Scientist: The target is a thioesterase superfamily protein from Megamonas hypermegale: MIKELKTGIIGVAKTIVNEQNTAKAMKSGTLDVFATPCMCALMEEASCSCINAYLDEGCGTVGISLNITHDRPSAIGDEIVATATLIKIEGRKLTFEVQAKDDDKIIGKGTHERFIINNEKFMAKLNK

The starting binder is a 123-residue nanobody: EVQLVESGGGLVQPGRSLTLSCAASGFTVSDSYMGWYRQAPGKQRELVAAILLVGTIYADSVKGRFTISRDNAKNSIYLQMNSLRPEDTALYYCAKVYFYTPNLNDLKAVAYWGQGTQVTVSS

A model of the two together, with the target as the first chain:
């Protein structure tokens, strides 16, 4: 039941840039800067945290699209904060505006879509 | 210093349109979450529409009738209000919103309020 799920709610996720989440470590570049795919993962984490308490028991979401820019690099030791705002609900499809900050400066932004699913049913179809 | 100056309110007949404007100073509108809130007589202030970095949000009661927009060159936001109804009568406030608030529908989300502009819809 998504009775109390409404646009305008916000989720947050945080990380520290370290040797495991750099572009070099992720093989998404050669430098020790915060990796774009790790920023994307953090944005997805924020999106999940935004709506987790509103989902029926046994339900989750799966990501179906990300359309973002990564506009500013971040160094090892920086704290990165991702924020996801629920901006549209279309049945079971949820659209978020996502953004990430390093020390109050925006380092990336965009949109993210997730789809509400029943966990057991989803995994049953995948494992077939 | 942050300032928000609303304009464009007035008395209109039902079914007509009105455009509200909010000129901002002391910060860049394109880098901020901004919104229009309204307070009808005897009611609590409520979110009408918000404009984020790339997306927008509307209250269910105004979806399809109201449009929020931004003009970065004028550092301003607007609210286009079409098909106005008597229940849209309210004092309309421009607002700058915190990024880290858990819910934009909560008035604690608002960092700065404008002075408000009155919209009255009556025959």
């Amino acid at each position: 039941m998504i009775k109390e799920l409404k646009t305008g709610i916000i989720g947050v996720a945080k990380t520290i840039v370290n040797e495991q989440n750099t572009a070099k470590a992720m093989k998404s570049g050669t430098l020790d800067v915060f990796a774009t795919p790790c920023m994307c993962a953090l944005m997805e984490e924020a999106s999940c945290s935004c709506i987790n308490a509103y989902l029926d028991e046994g339900c989750g979401t799966v990501g179906i699209s990300l359309n973002i820019t990564h506009d500013r690099p971040s160094a090892i030791g920086d704290e990165i904060v991702a924020t996801a705002t629920l901006i549209k609900i279309e049945g079971r499809k949820l659209t978020f505006e996502v953004q990430a900050k390093d020390d109050d400066k925006i380092i990336g932004k965009g949109t993210h879509e997730r789809f509400i699913i029943n966990n057991e049913k989803f995994m049953a179809k995948l494992n077939k | 210093e942050v300032q928000l100056v609303e304009s464009g309110g007035g008395l209109v007949q039902p079914g007509r349109s009105l455009t509200l404007s909010c000129a901002a100073s002391g910060f860049t509108v394109s880098d901020s979450y901004m919104g229009w809130y309204r307070q009808a007589p005897g009611k609590q202030r409520e979110l009408v529409a918000a404009i984020l970095l790339v997306g927008t949000i509307y209250a269910d009661s105004v979806k399809g009738r109201f449009t929020i927009s931004r003009d970065n060159a004028k550092n301003s936001i607007y609210l286009q209000m079409n098909s106005l109804r008597p229940e849209d009568t309210a004092l309309y406030y421009c607002a700058k919103v915190y990024f880290y608030t858990p819910n934009l529908n909560d008035l604690k989300a608002v960092a700065y309020w404008g002075q408000g502009t009155q919209v009255t819809v009556s025959s």

Where does it sit?

Colleague: On a surface made mostly of strands. Its CDR2 loop lies around target E97, while CDR3 runs along target K6 to I10 and reaches target K101. Numbering is sequential along each chain, with no antibody scheme. Every structure here, and every gain, loss or unchanged result, is computed rather than measured.

Scientist: Each step is compared with the best design so far, the baseline. Would binder swap Y33→S disrupt binding?

Colleague: No, predicted binding looks undisturbed. In CDR1, Y33 only grazes target T85, E97 and Q99. Serine still brushes target Q99, and binder F99 gains packing against target T83 and Q99. The ring seems dispensable here, but with no gain the baseline stays.

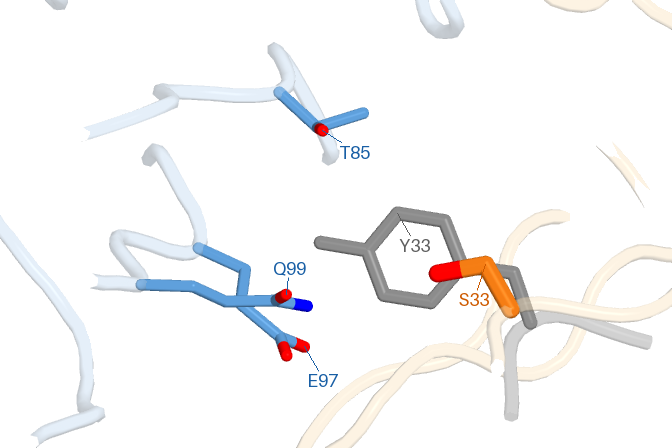
Y33→S near target T85, E97 and Q99, with the old side chain gray, the new one orange and target residues blue. Throughout, dashed lines are the polar contacts of just the one model drawn; the discussion ignores those that don't recur across predictions.

Scientist: How would L104→V change the interaction?

Colleague: It is predicted to weaken it. In CDR3, L104 makes a backbone hydrogen bond with target G8 and rests against G8 and I10. Valine may be too short, but this variant has no reliable pose to check that against. Leucine stays.

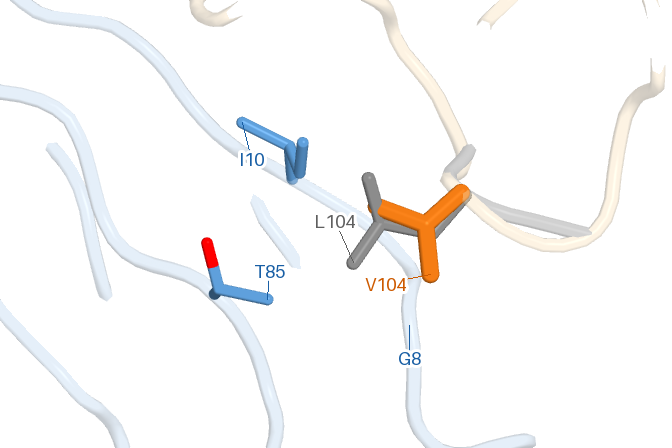
L104→V near target G8, I10 and T85.

Scientist: If G55→S/F99→D/T101→S were made, would binding suffer?

Colleague: No, predicted binding improves greatly, and this becomes the baseline. In CDR2, S55 keeps glycine's backbone hydrogen bond to target E97, adds a side-chain bond to it, and nestles against target I87 and E97. In CDR3, D99 trades phenylalanine's packing on target K101 for a salt bridge, and hydrogen-bonds to target Q99. Binder 101 still skims target I10, while binder I57 leaves target T7. The new polar pairings plausibly help, though this step cannot divide the credit.

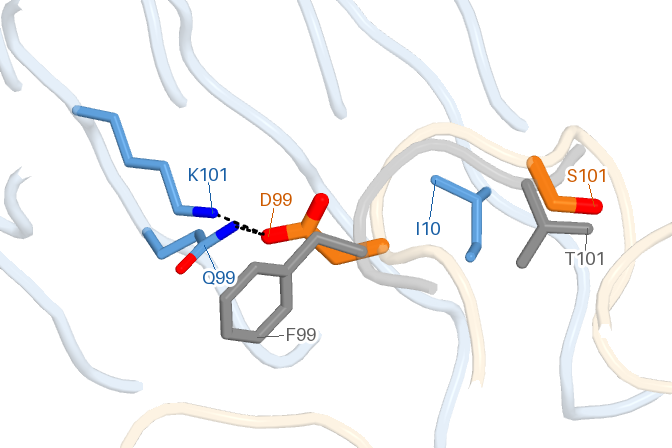
F99→D/T101→S near target I10, Q99 and K101.

Scientist: What happens when the binder carries the reversal D99→F?

Colleague: Predicted binding deteriorates, so aspartate stays. Phenylalanine lies against target T83, Q99 and K101, and binder Y100 gains contact with target V81, but the salt bridge and hydrogen bond vanish. This isolated swap suggests that the patch prefers a charge partner to a hydrophobic cover.

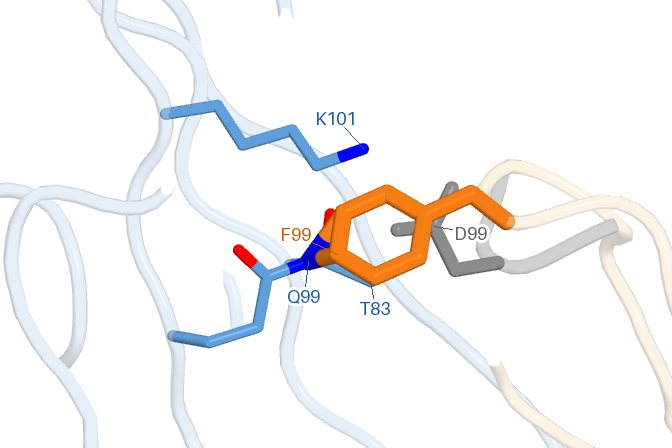
D99→F near target T83, Q99 and K101.

Scientist: Would S55→H/D99→Q disrupt binding?

Colleague: Yes, modelled binding is weaker. Histidine keeps serine's contacts and adds packing and a hydrogen bond with target T111. Glutamine hydrogen-bonds to target K101 but loses the salt bridge and the bond to target Q99, which binder Y33 now takes up. Binder Y100 meets target V81, and binder V54 leaves target G110. The lost charge may outweigh the additions, and neither swap is kept.

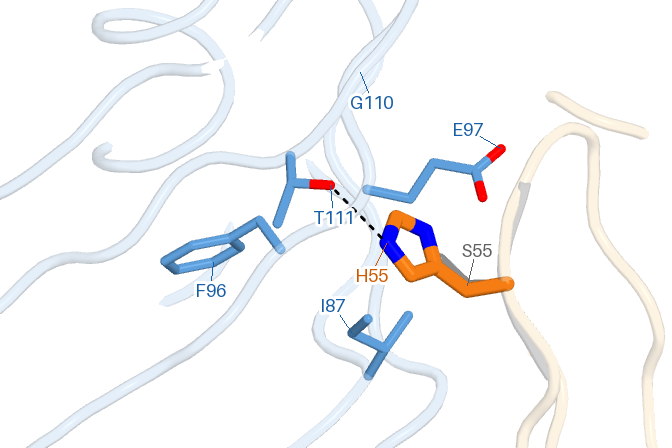
S55→H near target I87, E97 and T111.

Scientist: How would D31→L/N105→D change the interaction?

Colleague: It is expected to weaken it, so the baseline stands. In CDR1, either residue at 31 leans on target I106. In CDR3, D105 gains a salt bridge with target K6 but gives up asparagine's hydrogen bond to the backbone of target T7. Aspartate lacks the amide's donor, which may matter, though neither swap is isolated.

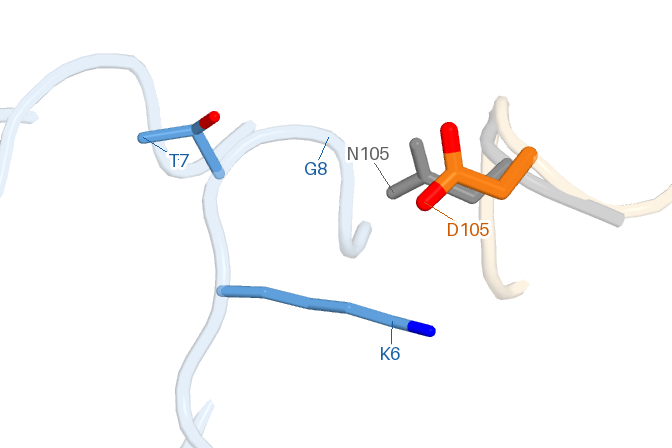
N105→D near target K6, T7 and G8.

Scientist: If D31→L/Y33→A were made, would binding suffer?

Colleague: Yes, in the prediction it suffers, and both are dropped. L31 now hardly reaches target I106, and alanine loses tyrosine's light contacts with the strands. Binder D99 also loses its hydrogen bond to target Q99. Since serine was tolerated at binder 33, the missing ring alone is an uncertain explanation.

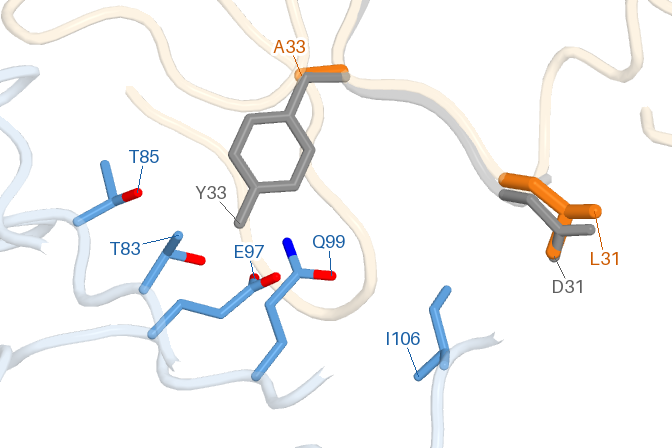
D31→L/Y33→A near target T85, E97, Q99 and I106.

Scientist: What happens with S55→G/N103→D/L104→V?

Colleague: Computed binding deteriorates, leaving the baseline unchanged. Glycine retains only the backbone bond to target E97. In CDR3, D103 stays against target I9 and adds a salt bridge with target K6, while V104 keeps leucine's contacts. Binder Y33 gains a hydrogen bond to target T85. Losing serine's side chain or shortening leucine could outweigh those gains.

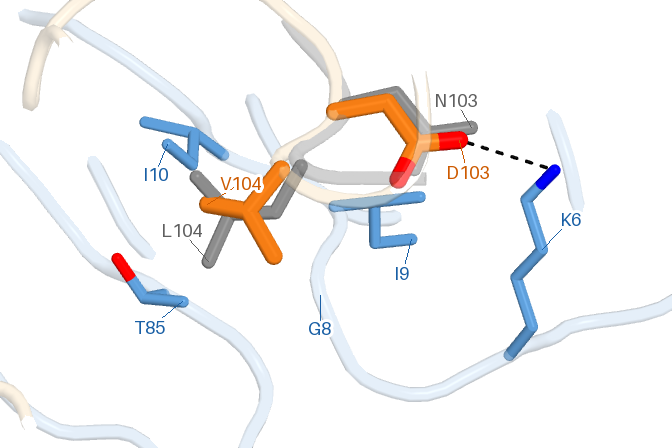
N103→D/L104→V near target K6, G8, I9 and I10.

Scientist: Would D99→P/S101→A/N103→D disrupt binding?

Colleague: No, predicted binding looks about the same, and the baseline stays. Proline loses the bonds to target Q99 and K101. A101 still skims target I10, and D103 rests on target I9, here without a salt bridge. Binder Y33 bonds to target Q99 and binder Y100 meets target V81. Something may compensate for the lost aspartate, but the contacts don't settle what.

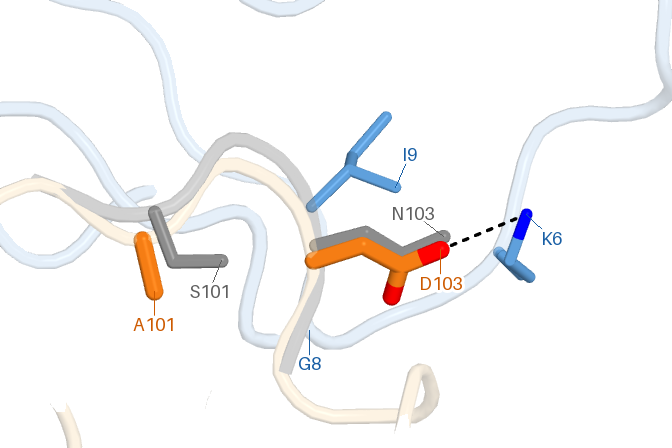
S101→A/N103→D near target K6, G8 and I9.

Scientist: How would L52→V change the interaction?

Colleague: It would weaken it sharply, by the prediction. In CDR2, L52 spans target T85 and E97, whereas valine reaches only E97. Binder V54 also loses its packing against target E97, K109 and G110, although binder I57 regains target T7. Leucine's reach seems to seat the loop, and it stays.

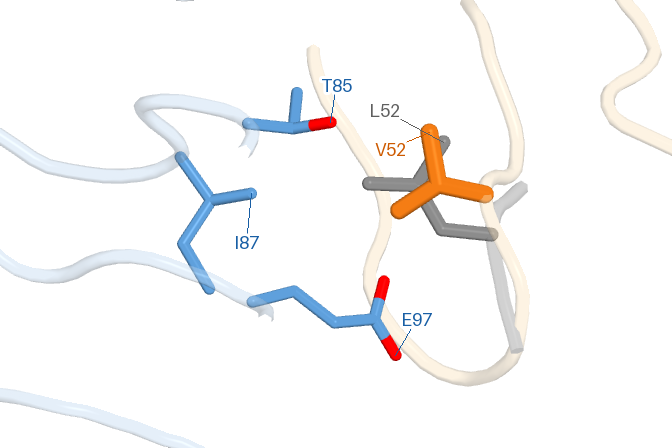
L52→V near target T85, I87 and E97.

Scientist: If I57→V were made, would binding suffer?

Colleague: Yes, it is expected to, so isoleucine stays. At this CDR2 position both side chains touch target I87, and valine even adds target T7. The contacts don't explain the loss.

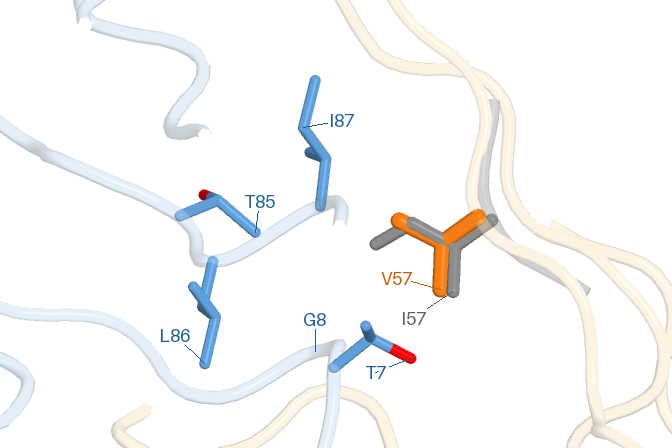
I57→V near target T7 and I87.

Scientist: What happens when the binder carries Y100→E?

Colleague: Predicted binding improves, giving a new baseline. This CDR3 tyrosine only brushes target V12, and glutamate only brushes target V12, V81 and T83. No new bond accounts for the gain, so its cause is unclear.

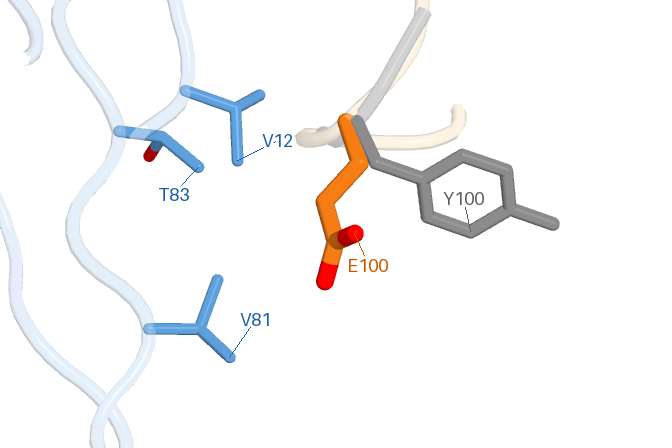
Y100→E near target V12, V81 and T83.

Scientist: Would Y33→K/L52→Y/E100→I disrupt binding?

Colleague: Yes, severely in the prediction, and none is kept. The swaps replace leucine's snug contact with target T85 and E97, along with light contacts from binder 33 and 100. No dependable pose emerges, so the new contacts are unknown and this step cannot assign blame.

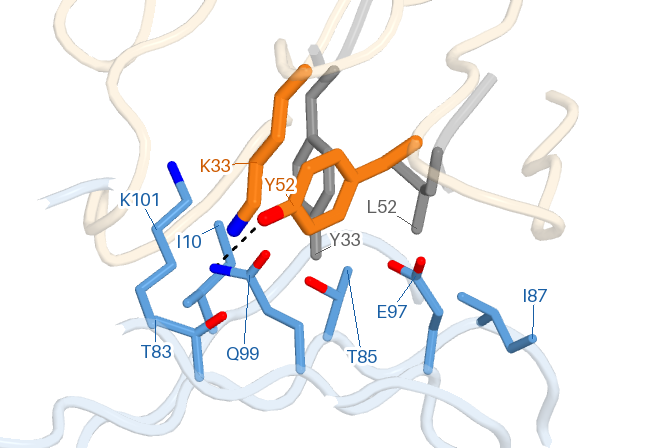
Y33→K/L52→Y near target T85, E97 and Q99.

Scientist: How would S55→R/P102→A/N105→D change the interaction?

Colleague: It is predicted to weaken it greatly, so the baseline holds. Arginine lies against target I87 and T111 and keeps the backbone bond to target E97, but loses serine's side-chain bond without forming a salt bridge. In CDR3, A102 preserves proline's backbone bond with target I10, though it may loosen the loop. D105 again exchanges the bond to target T7 for a bridge to target K6, and binder V54 leaves target G110. Any of the swaps could contribute.

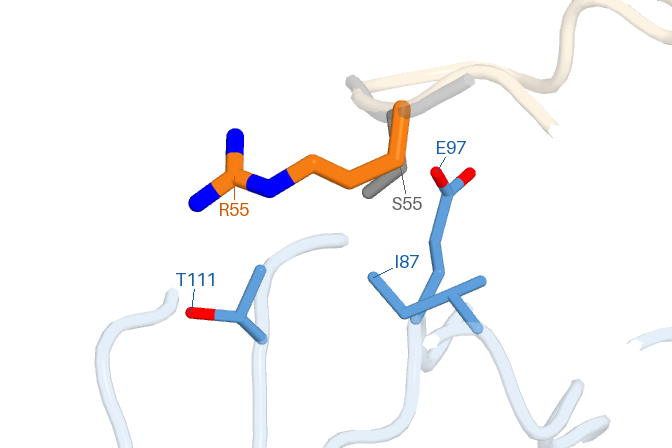
S55→R near target I87, E97 and T111.

Scientist: If L52→Y were made alone, would binding suffer?

Colleague: Yes, modelled binding suffers badly, and leucine stays. The variant cannot be placed reliably, but tyrosine may be too bulky for leucine's spot against target T85 and E97. With the valine result, that suggests a narrow size preference.

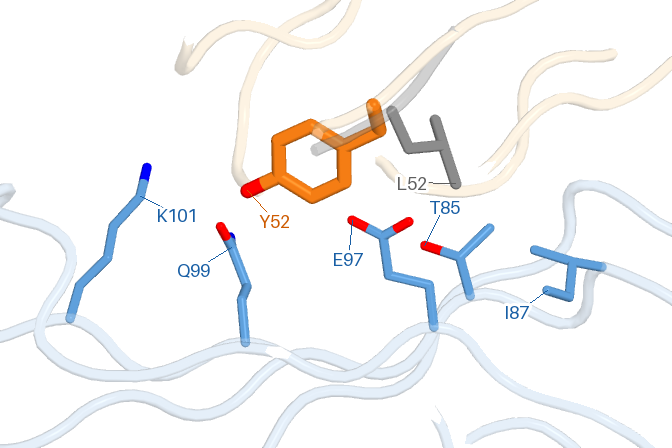
L52→Y laid onto the earlier design's pose, near target T85, I87 and E97.

Scientist: What happens with N103→D/L104→I?

Colleague: Predicted binding improves, and both join the baseline. D103 keeps the contact with target I9 and adds a salt bridge to target K6. I104 preserves the backbone bond to target G8 and the packing against G8 and I10, while binder Y33 gains a hydrogen bond to target T85. Adding charge while keeping leucine's bulk may be what helps, but the swaps aren't separated.

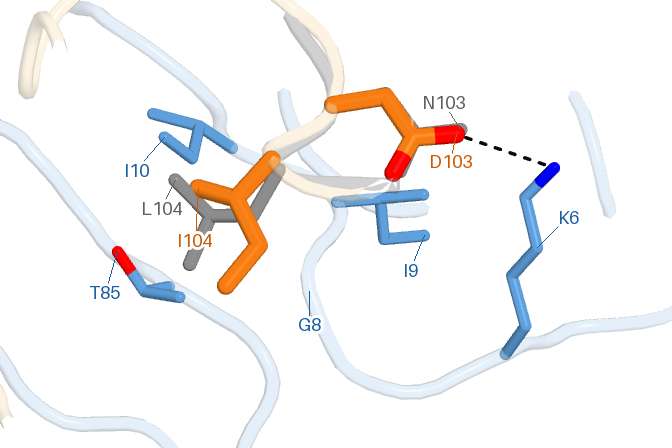
N103→D/L104→I near target K6, G8, I9 and I10.

Scientist: Would I57→V/D99→F/D103→N disrupt binding?

Colleague: Yes, computed binding falls steeply, and all are discarded. V57 still touches target I87, F99 lies on target Q99 and K101, and N103 stays on target I9. But the salt bridges to target K6 and K101 disappear, as do the hydrogen bonds to target Q99 and T85. I57→V and D99→F each hurt alone, so the losses plausibly accumulate.

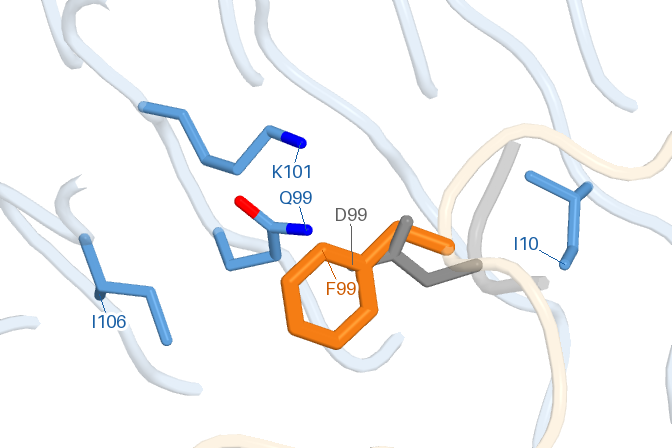
D99→F near target Q99, K101 and I106.

Scientist: How would S55→G/S101→V change the interaction?

Colleague: It is expected to weaken it, so both serines stay. Binder 101 skims target I10 either way. Glycine keeps the backbone bond to target E97 but loses the side-chain bond and the packing against target I87 and E97, making it the likelier cause, though it isn't isolated.

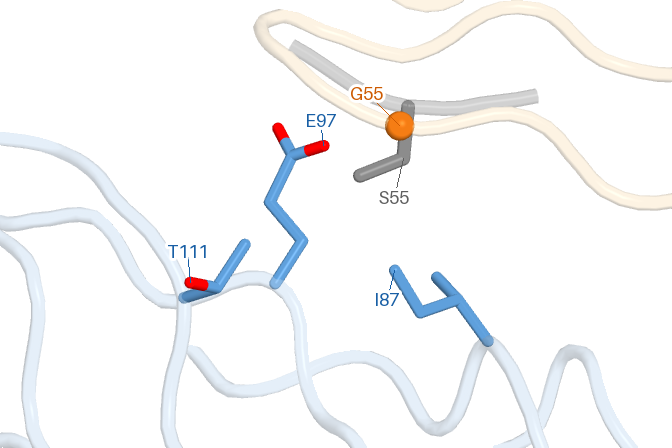
S55→G near target I87, E97 and T111.

Scientist: Which design comes out best overall?

Colleague: The one carrying G55→S/F99→D/Y100→E/T101→S/N103→D/L104→I. It is predicted to bind far better than the start, with a confidently modelled interface.

Its sequence is: EVQLVESGGGLVQPGRSLTLSCAASGFTVSDSYMGWYRQAPGKQRELVAAILLVSTIYADSVKGRFTISRDNAKNSIYLQMNSLRPEDTALYYCAKVYDESPDINDLKAVAYWGQGTQVTVSS

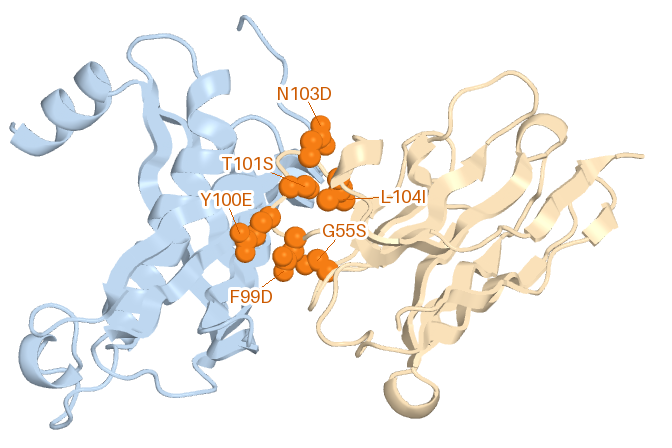
The final complex, with the target pale blue, the binder pale orange and side chains that differ from the start as orange spheres.

Scientist: So what does this target want from a binder?

Colleague: The predictions favor a closely fitted CDR2, with the backbone of binder 53 to 55 hydrogen-bonded to target E97. Around that, they prefer leucine at binder 52, isoleucine at 57 and, judging from combined swaps, a small hydrogen-bonding serine at 55.

In CDR3, they favor backbone pairing from binder 102 and 104 to target I10 and G8, with a leucine-sized hydrophobe at 104. Aspartate at binder 99 suits target K101, and aspartate at 103 appears to suit target K6, on less direct evidence. Glutamate is favored at binder 100 for unclear reasons, and asparagine at 105 keeps the bond to target T7.

They argue against valine or tyrosine at binder 52, valine at 57 or 104, and phenylalanine at 99. Designs with glycine or large side chains at 55, or aspartate at 105, also fare worse, though always alongside other swaps. An extra contact or salt bridge does not assure better predicted binding, especially when an existing bond is given up for it.